# Side-chain replacements in a minibinder against a TlpA family reductase

The target is a TlpA family protein disulfide reductase from Bacteroidota. Its site combines a largely hydrophobic N-terminal helix with the region around the Trp-Cys-Pro-Pro-Cys motif and neighboring loops.

Target sequence: MMTSFFAHVTALLLVAGTSIYPASSPGSSPGAPAPSRAGQPLAPDFHQADPQGKLVQLSALRGQYVLLDFWASWCPPCRAENPILVQAYHRYQGKKFTILSVSLDHNRAAWLKAVQADGLTWPQVSDLKGWDNAAAARYHIEALPQNYLLDPAGHVVGQNLRGAALEQRLAQLLGN

Starting binder, 67 residues: MKSYAEVFQEFYAEFNRALDEYAARIAREEGLSPEEKRAFRKKVFQELSEEMYREFGEYWEELERRQ

All structures and effects on binding described here come from computation, not experiment. Each mutant is made from the best design so far, called the parent, and compared with it. Replacements are always in the binder.

## Phe11Val and Tyr53Leu

Phe11Val with Tyr53Leu is predicted to be harmful. Each binder helix trades an aromatic ring for a smaller aliphatic group. Neither parent nor mutant can be placed reliably on the target, so contacts cannot explain the result.

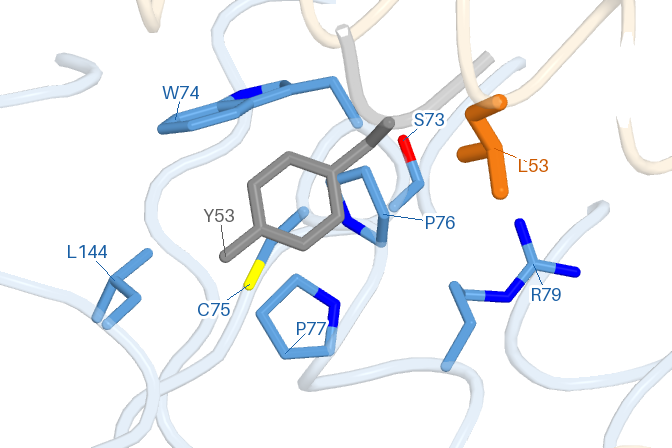
Tyr53Leu near target Trp74, Pro77 and Leu144, with the old side chain gray, the new one orange and target residues blue. Here and below, any dashes link polar atoms that lie close in one sampled model; the discussion ignores those that don't recur across predictions.

## Leu19Ala and Leu48Pro

With Leu19Ala and Leu48Pro, predicted binding is reduced. The binding geometry remains uncertain. Alanine removes hydrophobic bulk from the first helix and proline removes a backbone hydrogen-bond donor from the second, so either might weaken the fold.

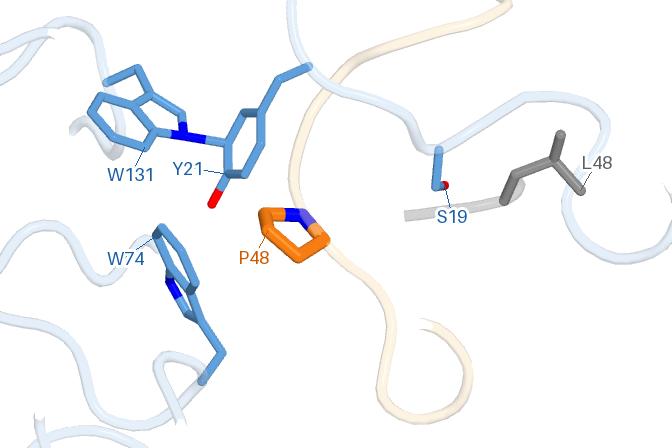
Leu48Pro near target Tyr21, Trp74 and Trp131, with the parent laid onto the mutant's pose.

## Tyr53His

Tyr53His alone is expected to hurt. The smaller, more polar ring appears to suit this second-helix position less well, although there is no dependable pose to show why.

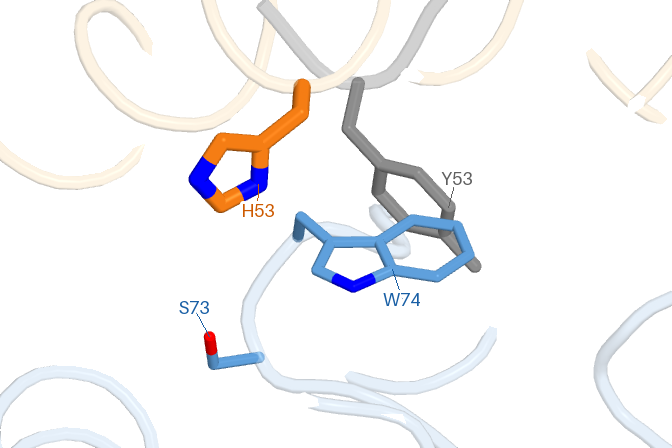
Tyr53His beside target Ser73 and Trp74, with the parent superimposed on the mutant's pose.

## Phe11Tyr and Glu50Trp

The predicted effect of Phe11Tyr with Glu50Trp is negative. The first helix gains a hydroxyl, and the second exchanges a carboxylate for a bulky indole. With the complex still poorly defined, no contact can be blamed.

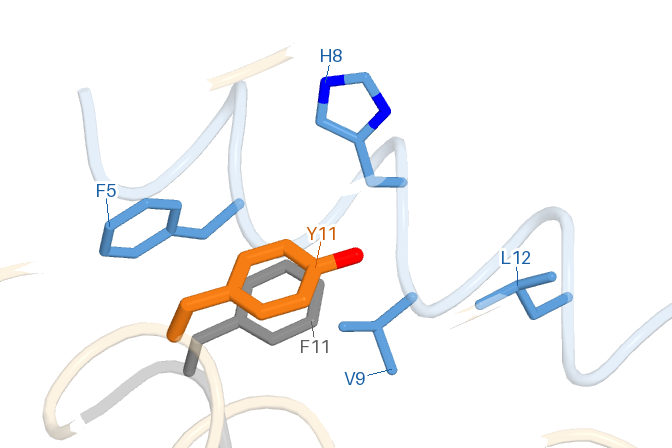
Phe11Tyr with target Phe5, His8, Val9 and Leu12.

## Glu35Trp and Leu63Ala

Glu35Trp and Leu63Ala leave predicted binding essentially unchanged. Adding bulk at one end of the second helix and removing it near the other does not settle the binder's orientation. The starting design remains the parent.

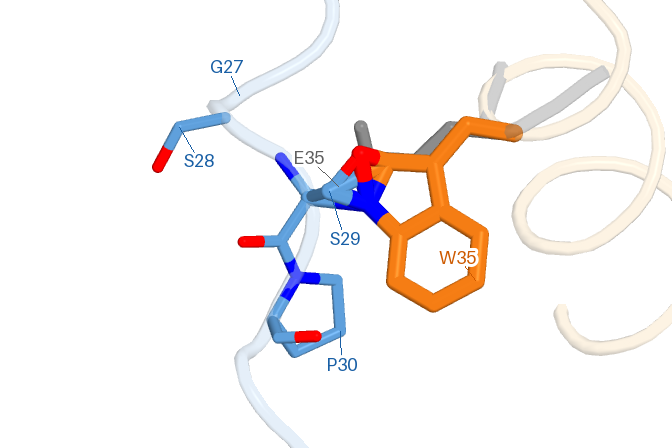
Glu35Trp alongside target residues Gly27 to Pro30.

## Ala5Trp and Tyr22Val

The mutant carrying Ala5Trp and Tyr22Val is predicted to bind much more tightly, and it becomes the parent. The binder now takes a well-defined position. Early in its first helix, Trp5 lies against target Pro77, Pro145 and Arg162; farther along, Val22 meets target Leu13.

An indole offers proline rings and arginine a broad face that alanine lacks, while valine makes a nonpolar match for leucine. The pair may thus secure the helix to both parts of the site, but their contributions cannot be separated.

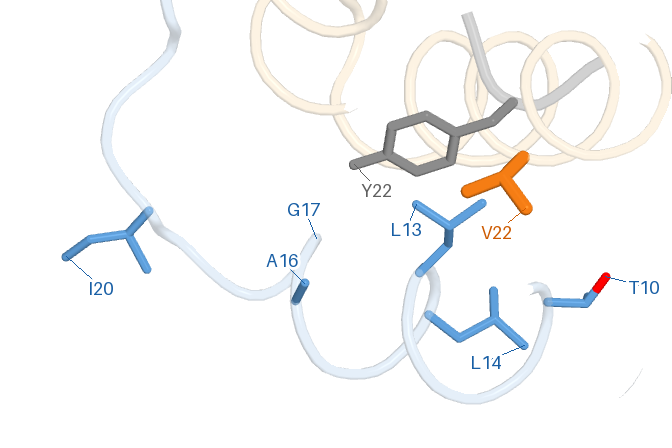
Tyr22Val facing target Leu13, Ala16 and Gly17.

## Phe8Trp and Val22Phe

Predicted binding is improved by Phe8Trp with Val22Phe, and both are carried forward. Trp8 keeps its predecessor's contact with target Pro77 using a larger ring. Position 22 moves from target Leu13 to Gly17, whose lack of a side chain plausibly lets a flat ring approach the helix.

The binder also shifts. Its Glu14 reaches target Phe5 and Val9, and its Phe15 reaches target Leu12. Meanwhile, binder Val44 and Leu48 leave target Leu13, and binder Ala39 leaves target Ala23. The gain could reflect either ring or this rearrangement.

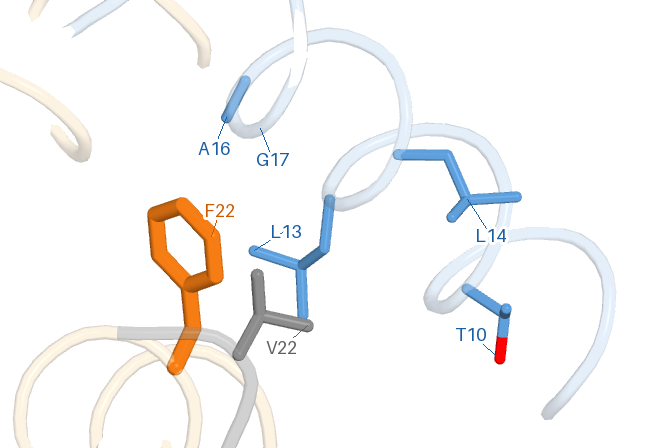
Val22Phe with target Leu13, Leu14 and Gly17.

## Glu29Leu and Glu50Pro

Glu29Leu with Glu50Pro is predicted to be very harmful. In the parent, Glu29 has no persistent target partner, whereas Glu50 rests against target Trp74 and hydrogen-bonds to target His106. The mutant no longer docks reliably. Proline is the likelier cause, since it cannot make that bond and may distort the second helix.

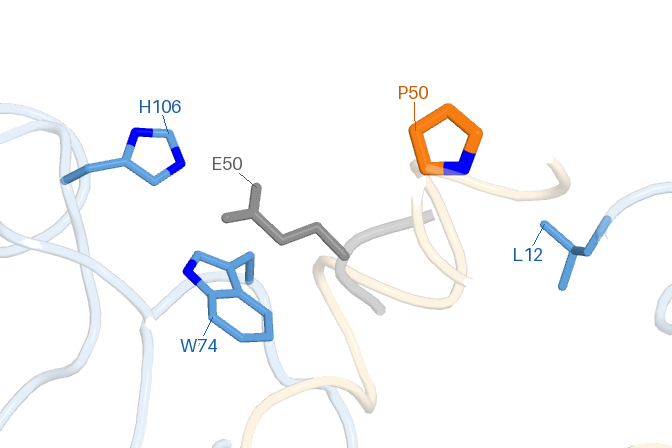
Glu50Pro near target Trp74 and His106, with the mutant laid onto the parent's pose.

## Phe11Tyr and Glu50Pro

Combining Phe11Tyr with Glu50Pro sharply reduces predicted binding. Position 11 keeps target Phe5 but loses His8, and position 50 gives up both Trp74 and His106. Along the target's N-terminal helix, binder Glu14, Phe15 and Ala18 lose contacts while Phe22 and Leu48 gain some. Proline is again suspect, though the added hydroxyl may contribute.

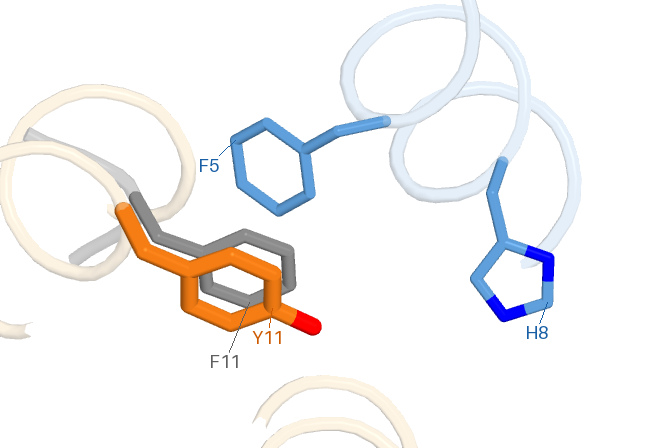
Phe11Tyr beside target Phe5 and His8.

## Phe45Ile

Phe45Ile by itself has a strongly negative predicted effect. From the second helix, phenylalanine lies against target Trp131, whereas isoleucine only grazes target Glu142. Binder Glu14 and Ala18 also separate from target Val9 and Leu13, respectively. Hydrophobicity alone seems insufficient here: the shorter, branched side chain probably lacks the reach and flat surface needed to meet the indole.

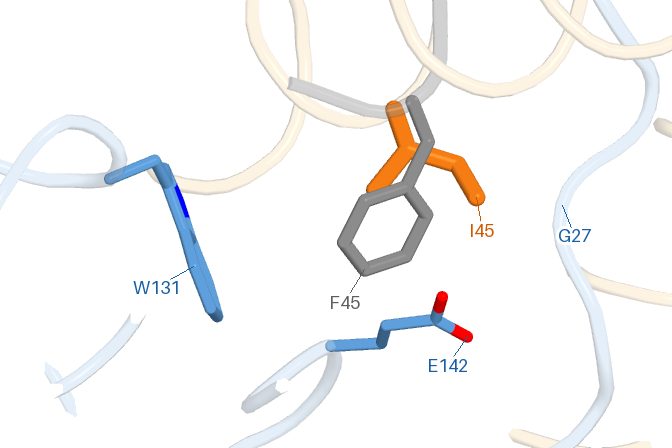
Phe45Ile with target Gly27, Trp131 and Glu142.

## Glu30Tyr and Glu50Pro

The mutant with Glu30Tyr and Glu50Pro is predicted to bind far more weakly. Position 30, at the end of the first helix, exchanges contact with target Pro22 for a glancing approach to Tyr21. Binder Pro50 again has no stable partner, and new contacts with target Leu12 and Leu13 do not compensate. Large losses alongside three different replacements implicate the proline, although it is never tested alone.

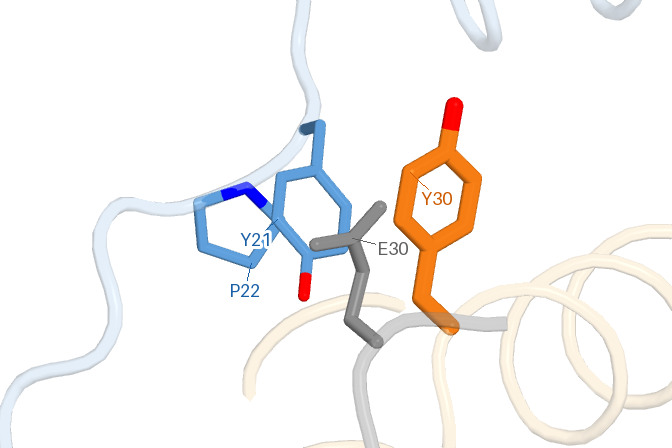
Glu30Tyr next to target Tyr21 and Pro22.

## Phe40Leu and Glu51Asp

Phe40Leu with Glu51Asp is predicted to be roughly harmless, and the parent is retained. Both second-helix side chains shrink: position 40 leaves target Pro22 and just brushes Ile20, while position 51 loses target Leu12. Binder Leu48 regains target Leu13 as some first-helix contacts lapse. The lost contacts may be dispensable, or repacking may offset them.

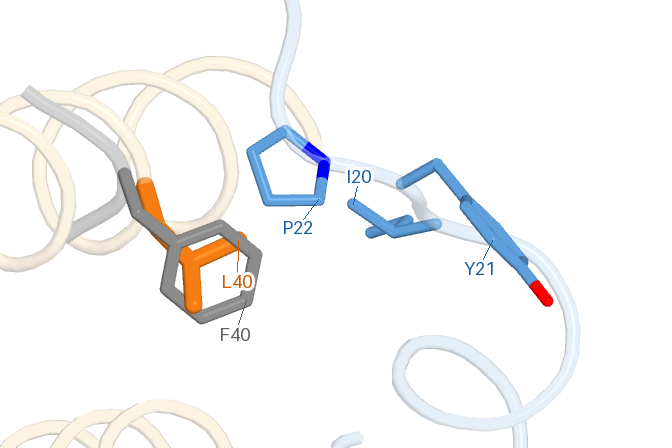
Phe40Leu with target Ile20, Tyr21 and Pro22.

## Tyr53Leu and Tyr59Ile

Together, Tyr53Leu and Tyr59Ile are expected to hurt severely. The parent's Tyr53 nestles among target Trp74, Cys75, Pro76, Pro77 and Leu144, hydrogen-bonding to the Leu144 backbone. Its Tyr59 contacts target Phe5 and His8. The mutant has no trustworthy pose, plausibly because aliphatic side chains supply neither ring nor hydroxyl. The earlier Tyr53His result suggests that position 53 accounts for at least part of the loss.

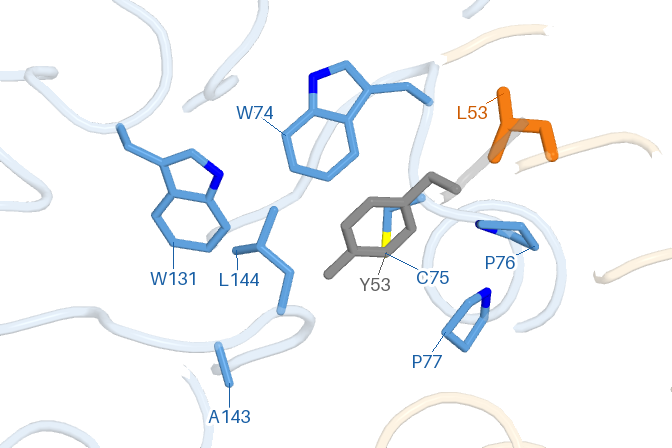
Tyr53Leu amid target Trp74, Cys75, Pro76, Pro77 and Leu144.

## Tyr12Leu

Tyr12Leu is predicted to be helpful and joins the parent. This first-helix tyrosine only skims target Glu142 and Ala143, and leucine makes no lasting target contact, so the benefit appears indirect. The binder shifts, bringing its Leu48 onto target Leu12 and its Phe56 onto target Pro77, while its Glu14, Phe15 and Val44 lose contacts. Removing a bulky, poorly engaged ring may let the second helix seat better.

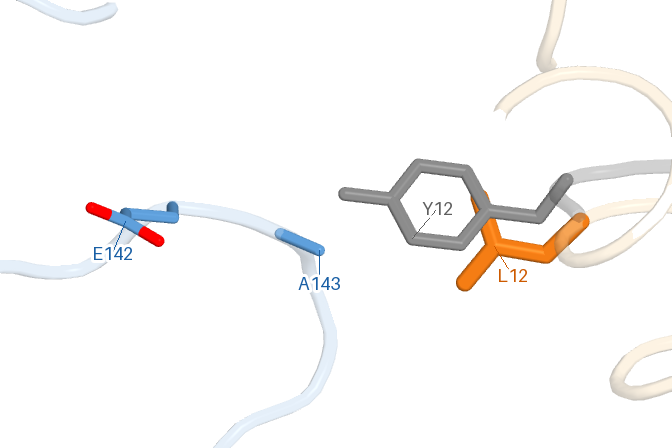
Tyr12Leu near target Glu142 and Ala143.

## Phe22Tyr and Leu48Val

Predicted binding is about unchanged with Phe22Tyr and Leu48Val, and neither is kept. Tyr22 preserves the ring's contacts with target Leu13 and Gly17 and adds a hydrogen bond to the Gly17 backbone. Position 48 trades target Leu12 and Leu13 for Ala16, and binder Phe40 gains target Ile20. The new bond may balance the lost leucine packing, or both replacements may be nearly neutral.

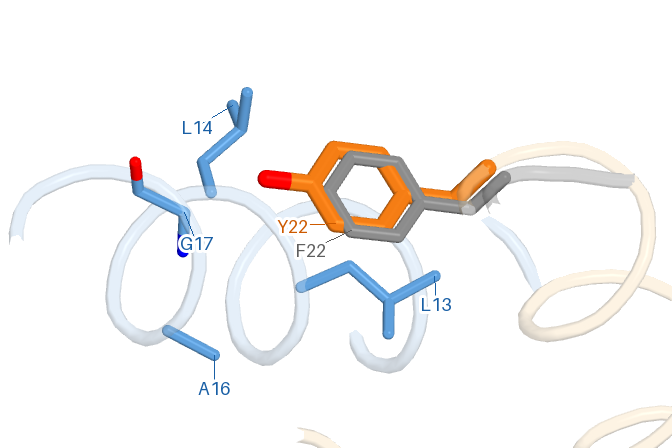
Phe22Tyr with target Leu13, Ala16 and Gly17.

## What the target wants from a binder

The best design carries Ala5Trp, Phe8Trp, Tyr12Leu and Tyr22Phe relative to the start, and is predicted to bind far more tightly.

Its sequence: MKSYWEVWQEFLAEFNRALDEFAARIAREEGLSPEEKRAFRKKVFQELSEEMYREFGEYWEELERRQ

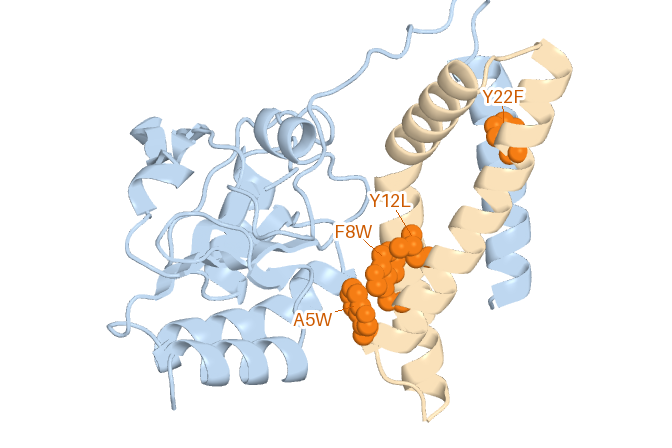
The final complex, with the target pale blue, the binder pale orange and side chains that differ from the start as orange spheres.

On the binder's first helix, the predictions favor broad rings facing the target's prolines: Trp5 against Pro145 and Arg162, and Trp8 against Pro77. Binder Tyr4, never varied, adds a hydrogen bond to the target Pro76 backbone. Position 22 accommodates phenylalanine, and apparently tyrosine, over target Leu13 and Gly17. The evidence at positions 5, 8 and 22 comes only from paired replacements, whereas the preference for leucine over tyrosine at position 12 is shown in isolation.

On the second helix, they favor phenylalanine at position 45 against target Trp131, and tyrosine at position 53, where it fits beside the cysteine motif and bonds to the target Leu144 backbone. Binder Leu48 supplies nonpolar contact with target Leu12 and Leu13, and binder Glu50 lies against target Trp74.

The predictions argue against smaller side chains in place of the aromatic residues at positions 45 and 53. They also disfavor proline within the second helix, which probably needs a regular backbone to present those rings to the target.